# Designing a minibinder against a Bacteroidota tissue inhibitor of metalloproteinase

The surface covered by this binder has two characters. Near the target's N-terminus, a helix presents aromatic and aliphatic side chains. Beyond it, loops and short elements of structure offer tyrosines, exposed backbone groups and patches of both charges. The target is a tissue inhibitor of metalloproteinase from Bacteroidota, and the binder is a 72-residue minibinder with two helices.

Target sequence: MVEKRKFKFILFIMLLFWGTQLSYACDCDSQGSFLTVASKTEFVSLVKIKKYLTFKKIYTEKIPTSMEVEIIQIFKGKETRKKIIVWGDNGNLCRPYLSKFRVNKHYVIAFYSGIKGSDDFGHKGEKNNDYFISSCGEYWLDADINERNAQGLVLNDKKSISFKELDVFFDKN

Starting binder sequence: NEITEEEIEELFKLFFEMMRFRRRMQQDERQEQARGGSNPDGENYMALMRRKMQEMFIEFLKLLLKLLKKQQ

All structures here are models, and every effect on binding is predicted from their interfaces rather than measured. Each candidate is made from the running best, initially the starting binder, and compared with it. Edits always refer to binder positions.

## The central loops and the polar rim

The first candidate carries R24Q. In the binder's first helix, R24 forms a salt bridge with target D89, hydrogen-bonds to the backbone of target R95 and rests against target Y97. Predicted affinity is about the same, so the edit is not kept. Glutamine retains only the Y97 contact. Arginine's polar bonds may bring little net gain here, perhaps because forming them requires shedding water.

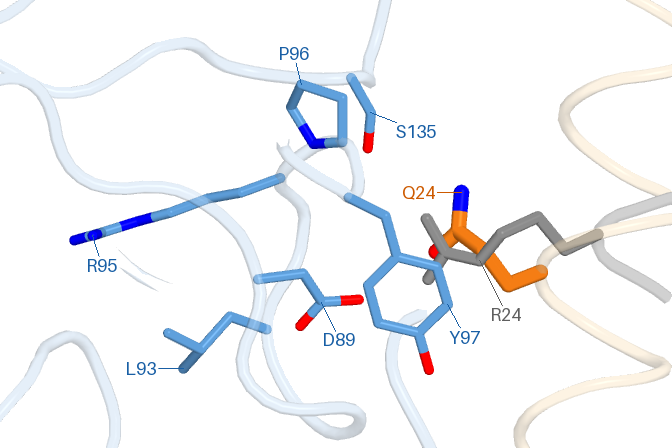
R24Q near target D89, R95 and Y97, with the old side chain gray, the new one orange and target residues blue. Only one of the repeated predictions is pictured each time, with dashes for its possible hydrogen bonds; the discussion ignores those that don't recur across predictions.

Next comes R20A/L48F/E55D. Binder R20 touches target A25 and hydrogen-bonds to N92, while binder L48 has no steady partner. Binder E55 hydrogen-bonds to target T60 but lies near the like charge of E61. The candidate ranks about level and is set aside. Alanine keeps the A25 contact, phenylalanine grazes target E61 and S99, and aspartate remains near E61. The lost hydrogen bonds may matter little, although opposing effects could cancel.

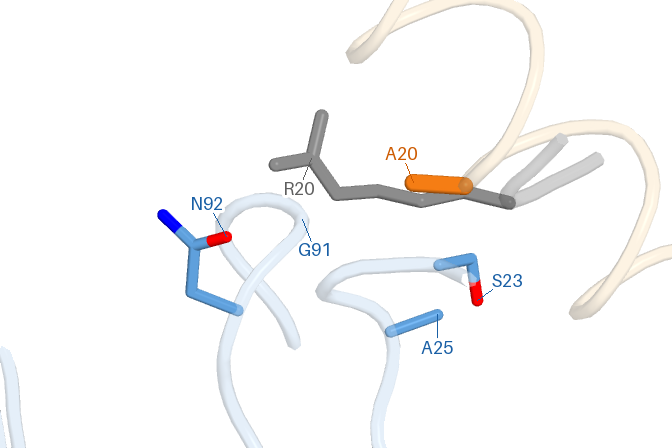
R20A beside target S23, A25, G91 and N92.

R51H changes a second-helix residue that makes no steady contact with the target. Computed binding hardly moves, and arginine stays. Histidine finds no partner either, which probably explains the indifference.

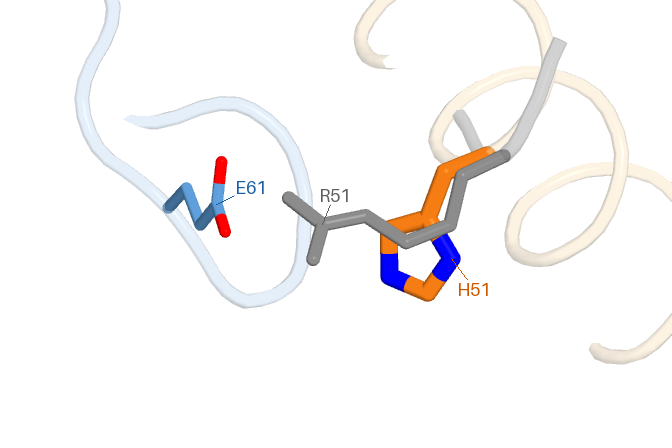
R51H shown with target E61.

L14F/A34R alters two sites on the first helix. Binder L14 lies against target Y59, and the backbone of binder A34 hydrogen-bonds to target K159. Predicted affinity rises, making this the running best. Binder F14 still meets Y59 and adds a backbone hydrogen bond to it, while binder R34 trades the K159 bond for a salt bridge with target E138. Both aromatic packing and charge pairing are plausible gains, but their contributions cannot be separated.

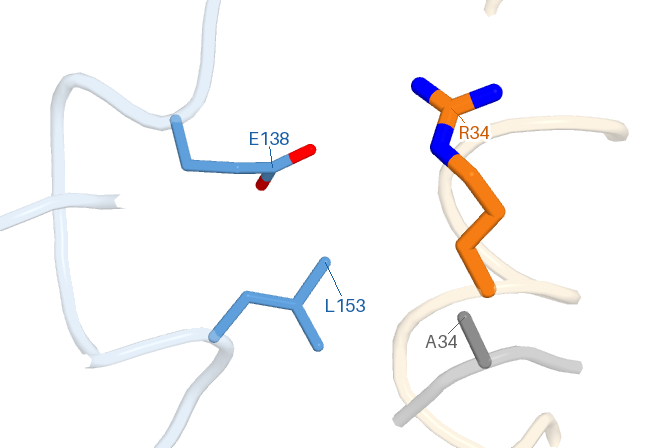
A34R near target E138 and L153.

## The N-terminal helix and the patch around target E61

Q71A shortens a residue near the binder's C-terminus, where glutamine leans on target K4 and F7 and makes a backbone hydrogen bond to K4. The calculation shows no real preference, so the running best stands. Alanine keeps the hydrogen bond and loses the packing, and a salt bridge from binder E5 to target K6 also disappears. The glutamine side chain appears dispensable.

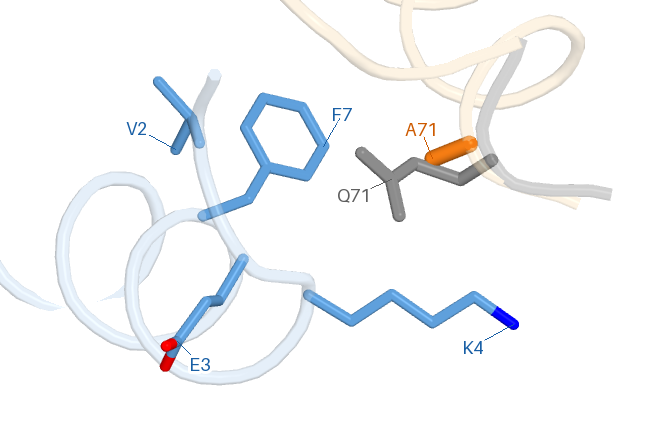
Q71A beside target K4 and F7.

K52L replaces a second-helix lysine that touches target E61 and I63 and forms a salt bridge with E61. This candidate is predicted to bind more tightly, and the edit is carried forward. Leucine lies against E61 without the charge pair. New contacts join binder F21 to target I58, binder L48 to target E61 and binder E55 to target Y59, and E55 no longer sits close to the negative charge of E61. Better packing and less repulsion may together outweigh the salt bridge.

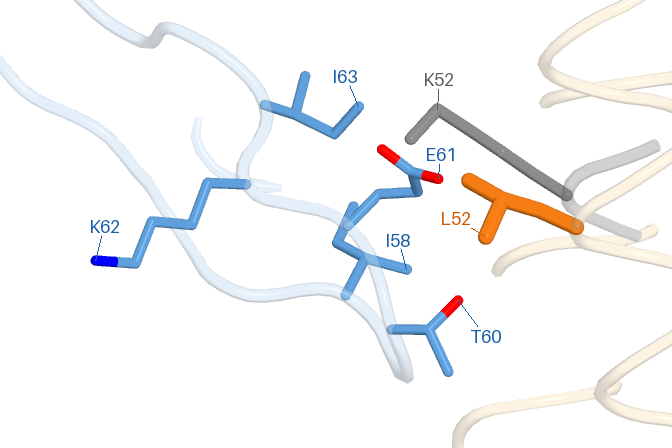
K52L among target I58, E61 and I63.

In I8M/F15M/D28S, all the edits fall on the first helix. Binder I8 touches target V2, F7 and I10, binder F15 touches target M14 and F17, and binder D28 forms a salt bridge with target K100. Computed binding goes down, and the edits are dropped. Both methionines keep their predecessors' partners, whereas serine scarcely reaches K100. The missing salt bridge is a possible cause, but flexible methionines may also fit less well.

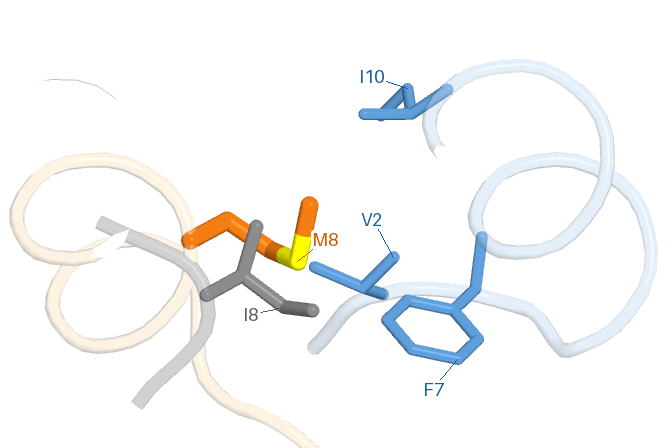
I8M against target V2, F7 and I10.

L48R puts a charge on the second helix where leucine now touches target E61. The edit is favored by the calculation and joins the running best. Arginine hydrogen-bonds to the backbone of target S99, and binder F21 gains contact with target Y97. A long hydrogen-bond donor probably suits this polar patch better than a hydrophobic group, consistent with the lack of gain from the earlier candidate containing L48F.

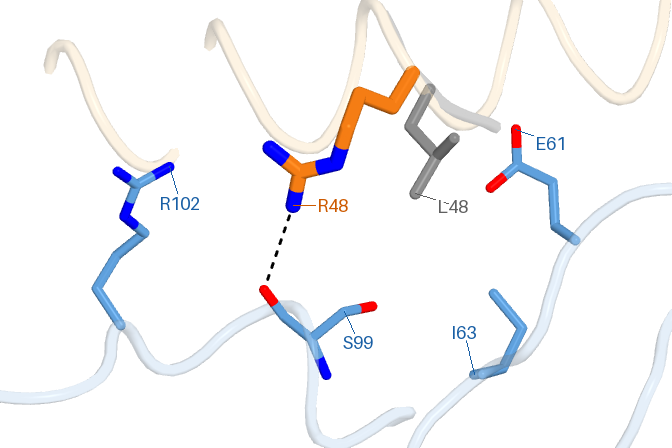
L48R near target E61, S99 and R102.

Q71L returns to the binder glutamine resting on target K4 and F7. Predicted affinity stays roughly where it was, and the edit is left behind. The binder shifts on the target: leucine meets target R5 and F9, binder I3 loses its hold on target V2 and F7, and binder F15 and F16 pick up target L16 and G19, respectively. One set of contacts seems to replace another of similar value.

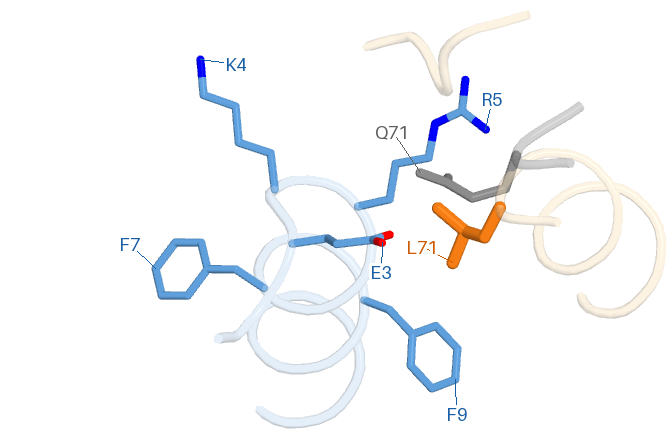
Q71L with target K4, R5, F7 and F9.

## The middle of the binder's first helix

R20A now appears alone, removing an arginine whose only steady partner is target A25. The candidate ranks about the same and is not adopted. Alanine merely brushes target S23, A25 and G91, which suggests that this site does not need a long, charged side chain.

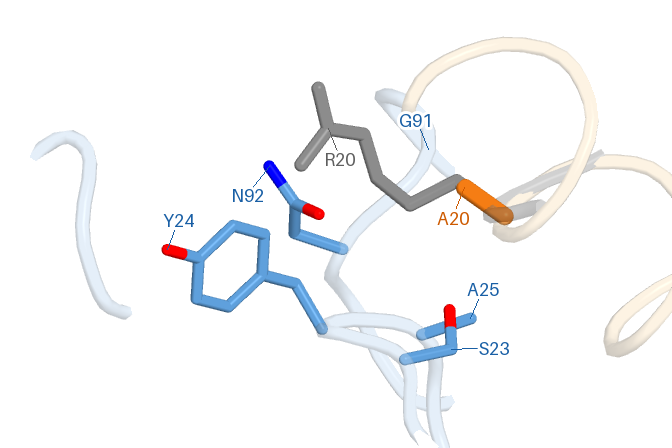
R20A beside target S23, A25 and G91.

F15I/R24Y edits both a nonpolar and a polar site. Binder F15 sits against target M14 and F17. Binder R24 pairs with target D89, touches Y97 and hydrogen-bonds to S135 and the backbone of L93 and R95. Predicted affinity falls sharply, so the running best is retained. Isoleucine makes no steady target contact, and tyrosine keeps only Y97. Since R24Q gave up polar bonds at little cost, suspicion falls on the short, branched isoleucine failing to reach the target helix. Neither edit is isolated, however, and tyrosine's bulk could also be costly.

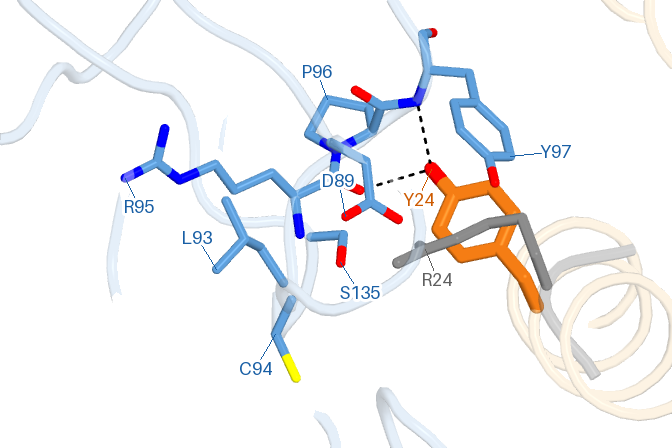
R24Y among target D89, L93, R95, Y97 and S135.

R20G/E59K removes the binder side chain touching target A25 and reverses the charge of binder E59, which both touches and hydrogen-bonds to target Y59. Computed binding is essentially unchanged, and neither edit is kept. Glycine only skims target S23 and A25, while lysine stays against Y59 without the hydrogen bond. Binder position 20 again looks tolerant, and that bond seems inessential.

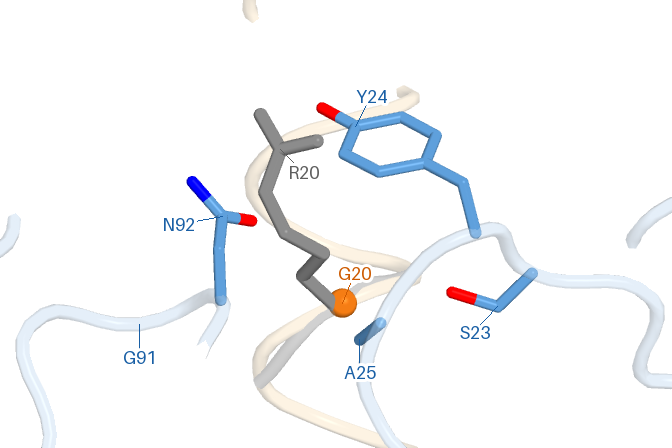
R20G near target S23, Y24 and A25.

R22P replaces an arginine that lies against target W18 and Q21 and hydrogen-bonds to the W18 backbone. The candidate is predicted to bind more weakly and is discarded. Proline has no steady target partner, and nearby binder F21, R24 and Q27 also lose contacts. The likely cost combines the loss of arginine's grip with distortion of the helix, since proline lacks the amide hydrogen that helical bonding needs.

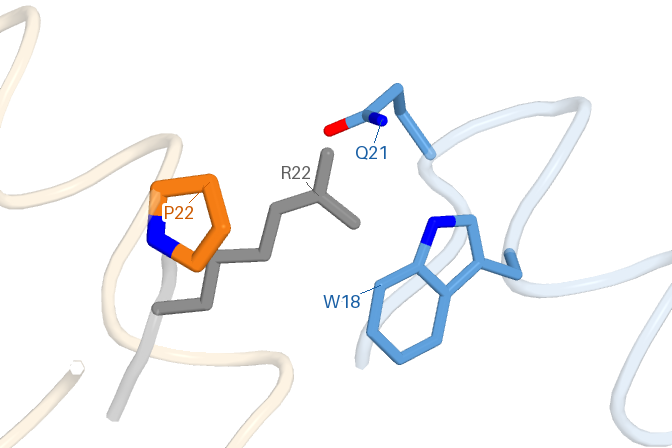
R22P beside target W18 and Q21.

## The binder's ends and the target's aromatic residues

E2I changes the binder's N-terminal loop, where glutamate touches target M1. The ranking barely changes, so glutamate remains. Isoleucine touches the same methionine and gains nothing else, perhaps because chain ends offer little opportunity to bury a hydrophobic group.

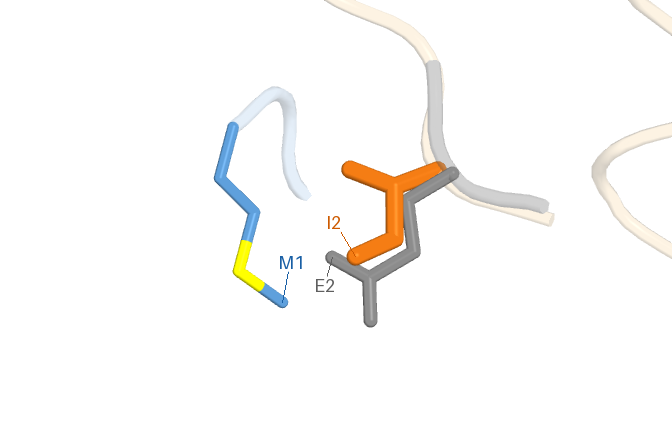
E2I next to target M1.

F21V/F57E/Q71A spans both helices. Binder F21 contacts target I58 and Y97, binder F57 contacts target W18, and binder Q71 contacts target K4 and F7. The candidate ranks higher and becomes the running best. Valine only grazes I58 and Y97, glutamate still lies against W18, and alanine touches F7 and makes a backbone hydrogen bond to K4. Binder E17 gains a salt bridge with target K56 and contact with I58, possibly using space freed by valine. Yet binder I8 and R22 lose some packing, and binder R20 approaches the like charge of K56, so the contacts do not fully explain the outcome. Q71A alone was neutral earlier, which points toward the other edits without distinguishing them.

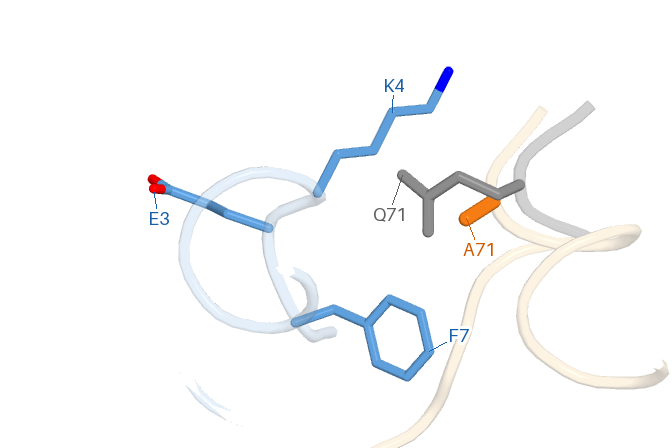
Q71A with target E3, K4 and F7.

## The whole interface

That candidate is the overall best. It carries L14F/F21V/A34R/L48R/K52L/F57E/Q71A and ranks far higher than the starting binder, with a confidently predicted interface.

Final binder sequence: NEITEEEIEELFKFFFEMMRVRRRMQQDERQEQRRGGSNPDGENYMARMRRLMQEMEIEFLKLLLKLLKKAQ

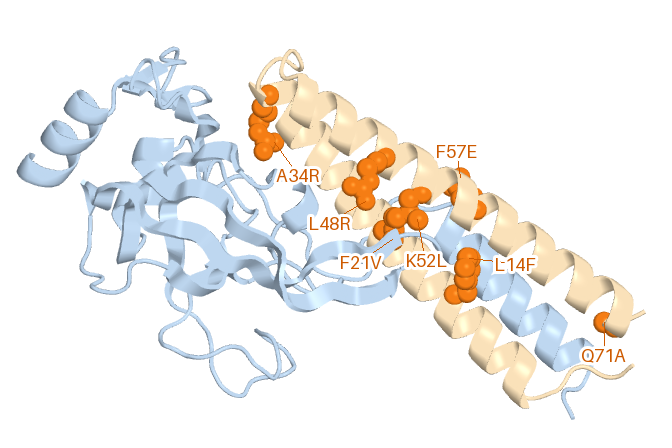
The final complex, with the target pale blue, the binder pale orange and side chains that differ from the start as orange spheres.

The predictions favor a hydrophobic face against the target's N-terminal region, particularly target F7, M14 and W18. Binder I3, I8, L11, F12, F15, M18, M19, F60, L64, L67 and L68 supply much of it, although most were never varied. Phenylalanine is the safest choice at binder position 15, since both candidates replacing it, each with other edits, rank lower.

Around target E61 and S99, single edits support leucine at binder position 52 and arginine at 48. Binder F14 against target Y59 and binder R34 against target E138 are favored as a pair, and binder V21, E57 and A71 as a group. The calculation also supports keeping binder R22 at the end of the target helix and, less certainly, an acid at binder position 28 facing target K100.

Binder positions 2, 20, 51 and 71 tolerate the replacements tried, and position 24 accepts glutamine. The predictions argue against proline at binder position 22, and against combinations that give up the aromatic ring at 15 along with a salt bridge at 24 or 28.